Scientist: The target is a Topo IA-type catalytic domain-containing protein from Burkholderia ubonensis: MCNSEPRLAHTLFSIQREAAVRFRYDPAATLADLHVLYERGLVSYPRTECGYLPDDQFKAAGKLVKALRGVVRVEGAQSFTVNHKFKGPAWNDARVYEHHGISPTPAGTLALVGLSDAQVNLYLLVCEAFLKLFEAPPS

The starting binder is a nanobody, numbered sequentially along its chain: QVQLVESGGGLVQAGGSLRLSCAASGSISNPNQWGWYRQAPGKQRELVAAILRRGILVYADSVKGRFTLSRDNAKNTVYLQMNSLKPEDTAVYYCNVQAEEEYWGQGTQVTVSS

Structure prediction before any mutation:
């Protein structure tokens, strides 16, 4: 808990920070665009301080991981390995406060058509963080 | 100032294949979307397949597994490989680019006979 943080889904703060670092997006604009994604059904509710996810959503996550694999490229020369059966520490009912971490939905990539560059980039950040939850540690 | 030149349409028997091409005759700087729509008589225009930014491929459910979209950056061209064609694929197919402005091709007829 104290010396190394578990991999978690995005909170509002963490995605605003990553978007500012990676794309220089303004935090208020990031929130507005996340709200568009939420209204389109692409991501879960974005105003959350929690990166943990409910345990019962893990079962459905494998199907979602398979759907997202062809969509999202994680940095690092394609070395990222997704194990949809790996249940990491982010899946933890006891740690979910009012809202769980921001996660993609099974809406599919057709819902991305017509979105702005910023909206697509934010969707991909949500997906990247979610897919990284399934990167098993080296044995 | 982009012109889209489509080719590859025609008449084909069910189960057959066609490859559509869309070449852009102008500079397209990082388009948000480049792909294909289709419109059958009496129906609304629908997205068939597109490449979004970051190389995201989207396909209509009705064509998944049968159609493959690819892009050749050197030729500034996208291709739609259409396999296992069905009569319900009969439509006018339009190339579409969304960038700072939106561009459409003239359309190419695809007719799939039973």
């Amino acid at each position: 808990m104290c010396n190394s943080e578990p991999r978690l889904a995005h909170t509002l703060f963490s995605i605003q920070r990553e978007a500012a670092v990676r794309f220089r997006y303004d935090p208020a604009a990031t929130l507005a665009d996340l709200h568009v994604l939420y209204e389109r059904g692409l991501v879960s509710y974005p105003r959350t301080e929690c990166g943990y996810l409910p345990d019962d959503q893990f079962k459905a996550a494998g199907k979602l991981v398979k759907a997202l694999r062809g969509v999202v490229r994680v940095e690092g020369a394609q070395s990222f390995t997704v194990n949809h059966k790996f249940k990491g520490p982010a899946w933890n009912d006891a740690r979910v406060y009012e809202h769980h971490g921001i996660s993609p939905t099974p809406a599919g990539t057709l819902a991305l058509v017509g979105l702005s560059d910023a909206q697509v980039n934010l969707y991909l950040l949500v997906c990247e963080a979610f897919l990284k939850l399934f990167e098993a540690p080296p044995s | 100032q982009v012109q889209l030149v489509e080719s590859g349409g025609g008449l084909v028997q069910a189960g057959g294949s066609l490859r559509l091409s869309c070449a852009a005759s102008g500079s397209i700087s990082n388009p948000n979307q480049w792909g294909w729509y289709r419109q059958a008589p009496g129906k609304q225009r629908e997205l068939v397949a597109a490449i979004l930014r970051r190389g995201i491929l989207v396909y209509a459910d009705s064509v998944k597994g049968r159609f493959t979209l690819s892009r050749d950056n050197a030729k500034n061209t996208v291709y739609l490989q259409m396999n296992s064609l069905k009569p319900e694929d009969t439509a006018v197919y339009y190339c579409n680019v969304q960038a700072e402005e939106e561009y459409w091709g003239q359309g190419t007829q695809v007719t799939v006979s039973s």

Colleague: Every structure and every effect on binding here is a model's prediction, not a measurement.

Scientist: The first trial changes the binder's N to I at position 32, in CDR1, and L to Y at position 52, in CDR2. What happens?

Colleague: It ranks worse than the start, which remains the running best. N32 only grazes target D117, while L52 rests against target L112. The model cannot place the variant reliably, and neither mutation can be blamed alone.

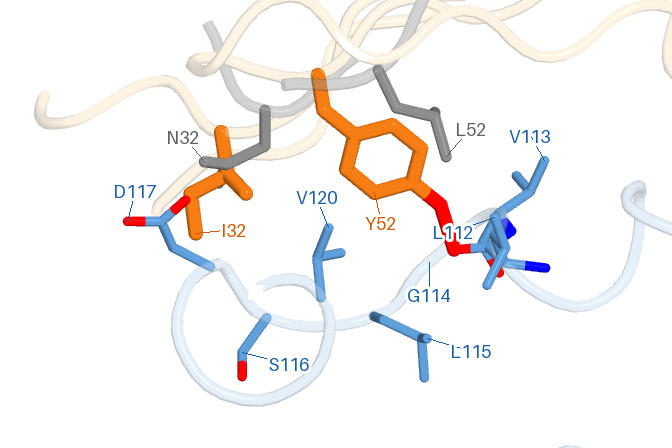
N to I at position 32 and L to Y at position 52 (old side chains gray, new orange), with target residues including L112 and D117 in blue. These views use one predicted model apiece and draw its polar contacts as dashes; the discussion ignores those that don't recur across predictions.

Scientist: What about L to W at position 57, in CDR2?

Colleague: Predicted binding is weaker. L57 merely brushes target T109, yet with tryptophan the binding mode becomes uncertain. That faint contact doesn't explain the loss.

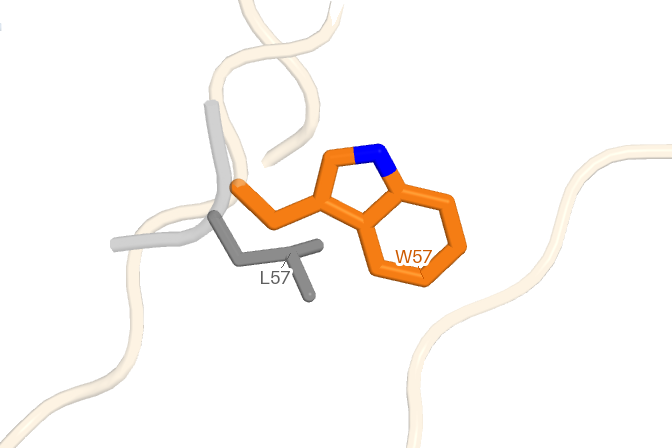
L to W at position 57, with no target residue near enough to draw.

Scientist: And N to R at position 32, with R to K at position 53 in CDR2?

Colleague: It ranks about the same, so neither is kept. K53 preserves the packing and salt bridge that R53 makes with target D117, suggesting either positive side chain can serve. R32 finds no steady partner, and binder I56 loses contact with target V71 and L112.

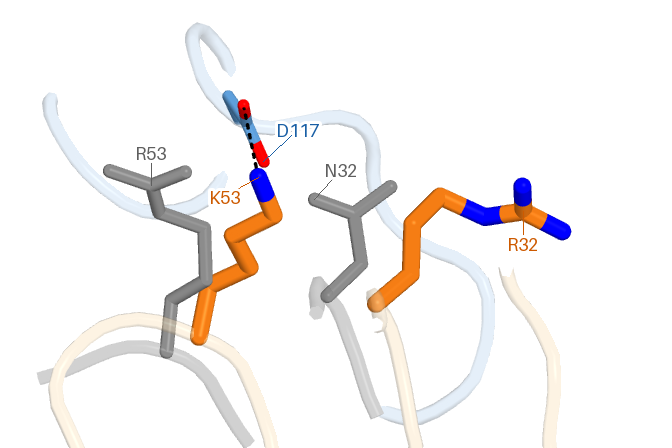
N to R at position 32 and R to K at position 53, with target D117.

Scientist: What does I to V at position 56, in CDR2, do?

Colleague: It ranks higher and becomes the running best. I56 lies against target V71, T109, L112 and L124, while valine keeps only T109 and L124. However, binder L57 and Y59 now pack against target V71, and L57 forms a backbone-to-backbone hydrogen bond with it. Removing a methyl group may let the neighboring backbone settle closer.

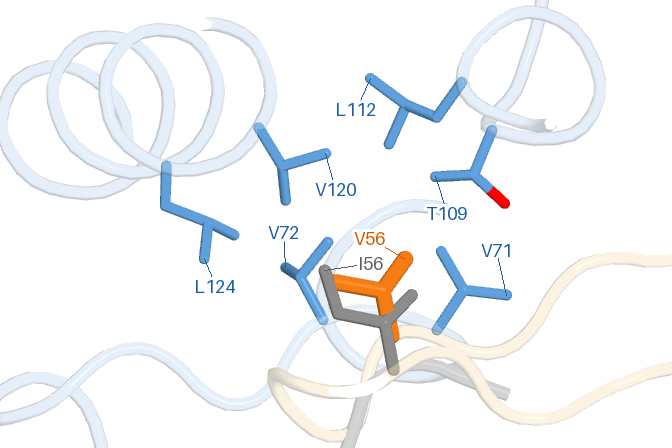
I to V at position 56, with target V71, T109, L112 and L124.

Scientist: With V56 in place, how does L to I at position 57 fare?

Colleague: It is a far poorer predicted binder. L57 has those contacts with target V71, plus a backbone hydrogen bond to target T109. Isoleucine leaves no dependable pose. It is similarly hydrophobic, so its branching next to the backbone may be the trouble.

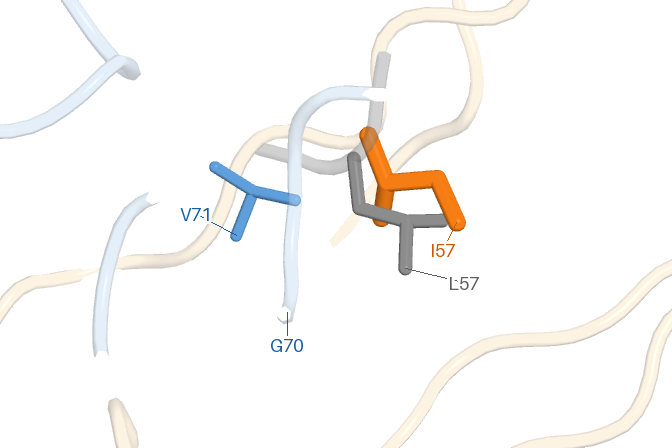
L to I at position 57, with target G70 and V71.

Scientist: And L to F at position 52?

Colleague: Predicted binding is much weaker. Leucine fits against target L112, whereas the phenylalanine variant cannot be placed with confidence. The spot may not accommodate an aromatic ring, which would also fit the earlier trial containing tyrosine.

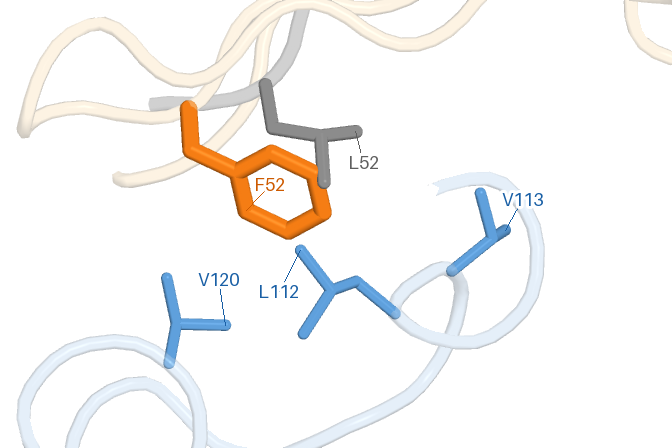
L to F at position 52, with target L112, V113 and V120.

Scientist: What about V to I at position 56 together with L to D at position 57?

Colleague: The pair ranks far lower. V56's packing against target T109 and L124 and L57's hold on target V71 give way to an uncertain pose. Isoleucine already ranks below valine, and a charge beside V71 is plausibly costly, but this trial doesn't separate the effects.

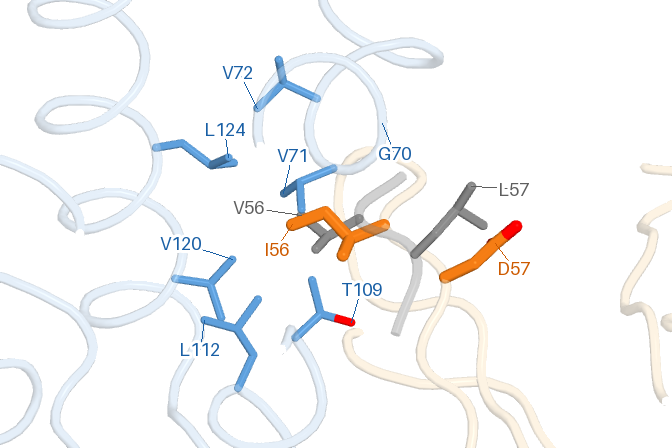
V to I at position 56 and L to D at position 57, with target V71, T109 and L124.

Scientist: Does Y to F at position 59, in CDR2, change anything?

Colleague: Predicted binding is essentially unchanged, and Y59 stays. Either ring leans on target V71, so the hydroxyl appears dispensable.

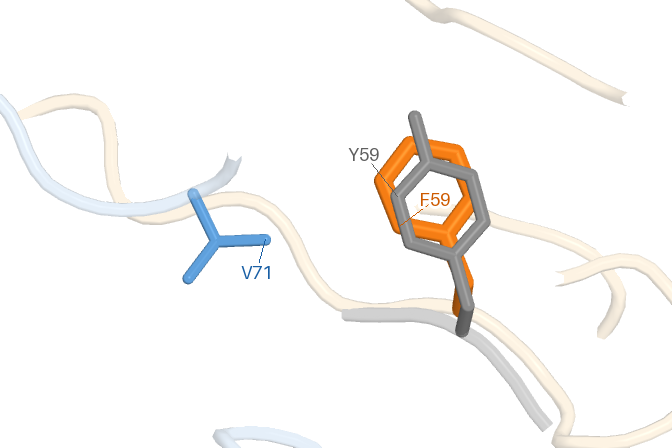
Y to F at position 59, with target V71.

Scientist: How about R to S at position 54 and V to R at position 58, both in CDR2?

Colleague: By the model, that design is far less likely to bind. R54 hydrogen-bonds to target N121 and lies against L124, while V58 nestles among target T109, L110 and V113. The variant has no reliable placement. A long, charged side chain may suit V58's largely nonpolar patch poorly, though the serine could also contribute.

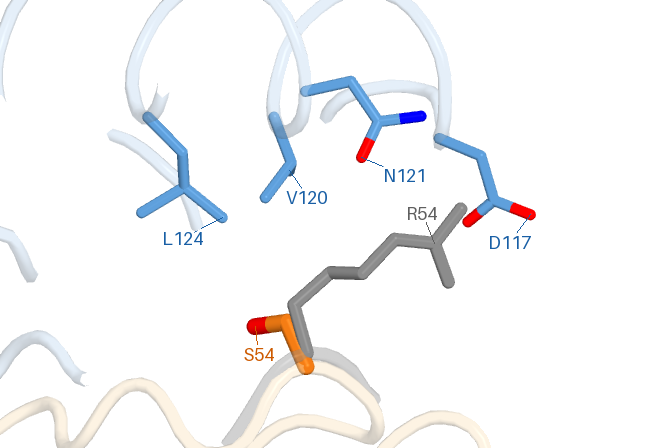
R to S at position 54, with the variant laid onto the earlier design's pose beside target D117, V120, N121 and L124.

Scientist: And V to A at position 56 with L to F at position 57?

Colleague: It ranks far worse. The old residues cover target V71, T109 and L124, and the model finds no convincing arrangement for the new ones. Alanine may fill too little space, phenylalanine too much, or both.

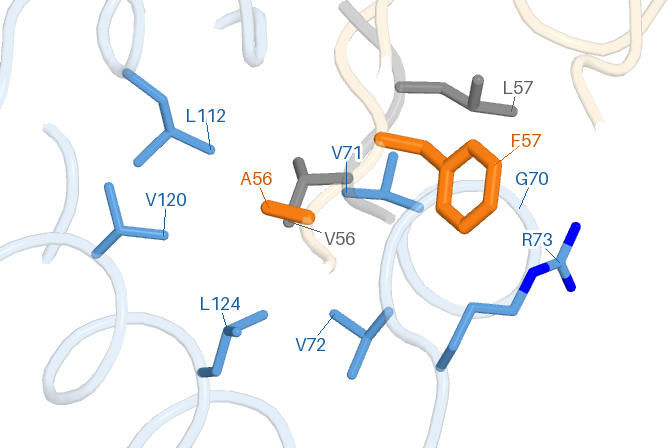
V to A at position 56 and L to F at position 57, with target V71, L112 and L124.

Scientist: What happens with L to G at position 57?

Colleague: Predicted binding is far weaker, and the pose becomes uncertain. Glycine has no side chain to replace leucine against target V71, and its flexibility may loosen the backbone that bonds to target V71 and T109.

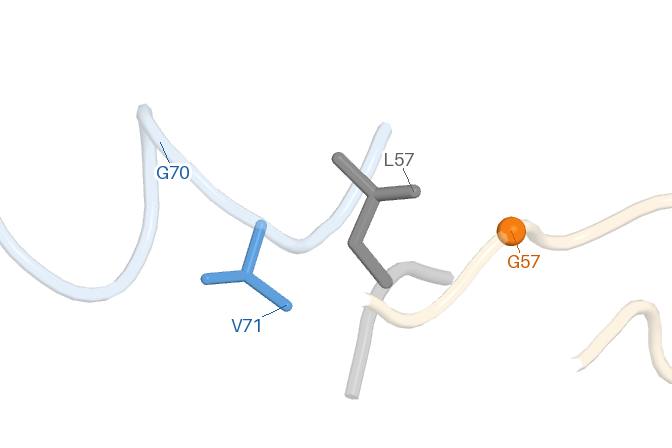
L to G at position 57, with target G70 and V71.

Scientist: And V to W at position 56?

Colleague: It ranks lower. Tryptophan trades target T109 and L124 for V72, R73, L112, V120 and Y123, and hydrogen-bonds to the R73 backbone. Binder V58 and Y59 gain contacts too. But binder R54 leaves target L124, and L57 loses its packing against target V71 and its bond to T109. The large ring seems to gain contacts at its neighbors' expense.

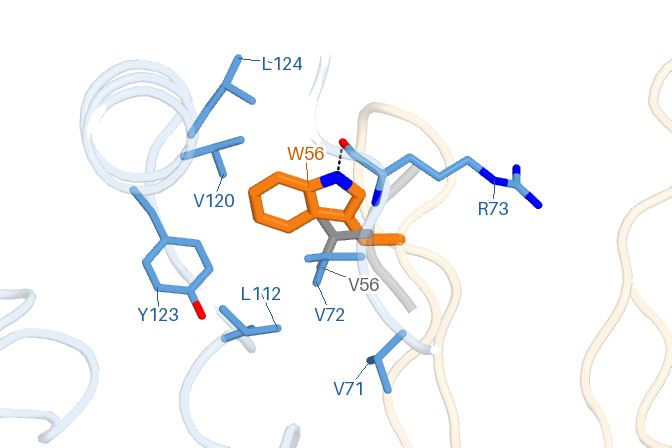
V to W at position 56, with target V72, R73, L112, V120 and Y123.

Scientist: What does R to Q at position 54 do?

Colleague: It gives a better predicted binder, so Q54 joins V56 in the running best. Glutamine keeps arginine's hydrogen bond to target N121 and contact with L124, adding a hydrogen bond to D117 and packing against V120. A shorter, neutral amide may fit this target helix more closely.

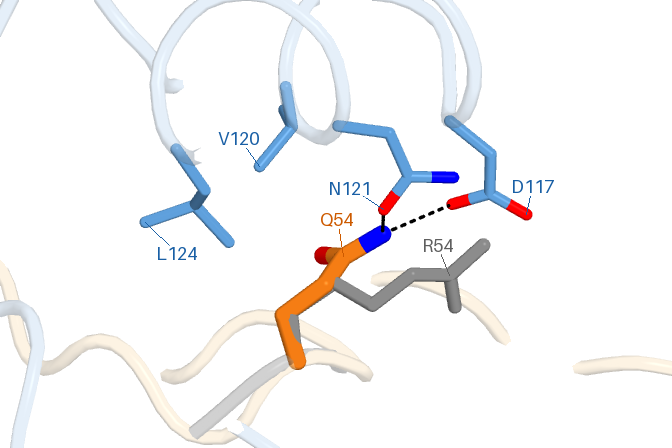
R to Q at position 54, with target D117, V120, N121 and L124.

Scientist: On that design, what about N to K at position 32 and Q to E at position 98, in CDR3?

Colleague: Predicted binding is stronger, and both are carried forward. Where N32 skims target D117, K32 hydrogen-bonds to the backbone of target L115, in a loop. Binder R53 also gains packing against D117. Position 98 has no steady target contact before or after. Lysine's reach is a plausible explanation, but neither mutation is tested alone.

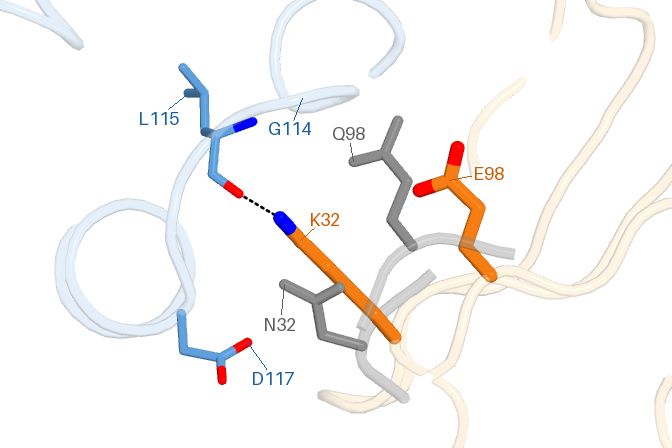
N to K at position 32 and Q to E at position 98, with target G114, L115 and D117.

Scientist: How does G to L at position 55, in CDR2, fare?

Colleague: It ranks far below the running best. Glycine hardly meets target V71 and R73. Leucine gains a backbone-to-backbone hydrogen bond with R73 and packs against target L124. Meanwhile, binder K32 and Q54 lose their bonds to target L115 and D117, respectively, and binder L52 parts from target V120. The added bulk probably shifts the loop.

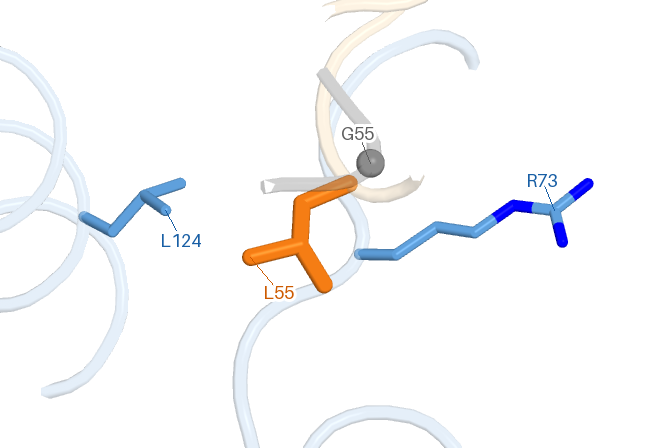
G to L at position 55, with target R73 and L124.

Scientist: And L to N at position 57?

Colleague: The model rates it less likely to bind. Asparagine retains leucine's contacts with target V71 and T109, though binder R53 loses its packing against target D117. The local contacts don't explain the drop, although a polar amide may be a poorer partner for V71.

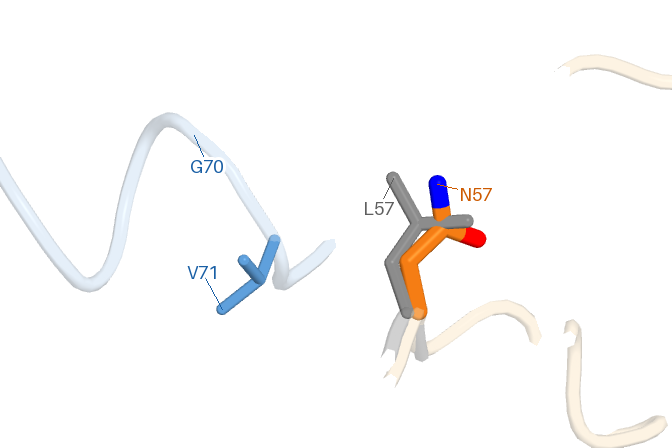
L to N at position 57, with target G70 and V71.

Scientist: Which design is best overall?

Colleague: The one carrying K32, Q54, V56 and E98. It ranks far higher than the start and has a confidently predicted interface: QVQLVESGGGLVQAGGSLRLSCAASGSISNPKQWGWYRQAPGKQRELVAAILRQGVLVYADSVKGRFTLSRDNAKNTVYLQMNSLKPEDTAVYYCNVEAEEEYWGQGTQVTVSS

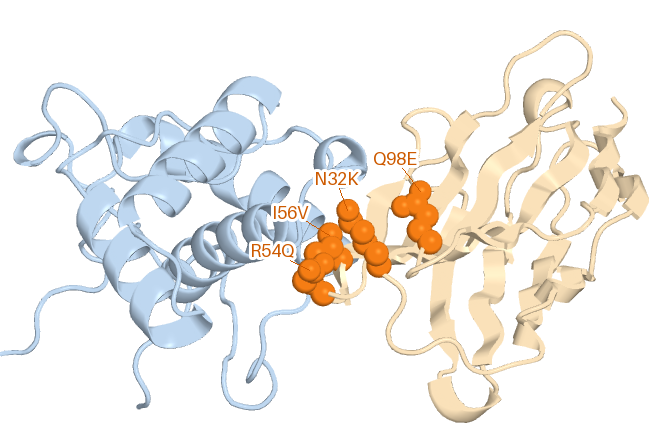
The final complex, with the target pale blue, the binder pale orange and side chains that differ from the start as orange spheres.

Scientist: So what does this target want from a binder?

Colleague: The predictions favor an interface carried by CDR2, with modest aliphatic side chains: L52 against target L112 and V120, V56 against T109 and L124, and V58 against T109, L110 and V113. Binder L57 pairs its backbone with target V71, and every variant replacing it ranks lower. Either Y or F serves at position 59.

Around that core, they favor polar partners: a positive charge at position 53 and glutamine at 54 for target D117, and possibly lysine at 32 for the target L115 backbone. They argue against aromatic rings at 52, 56 or 57 and bulk in place of G55, and, less certainly, against arginine at 58. Extra contacts from a larger side chain appear not to pay when they displace those of its neighbors.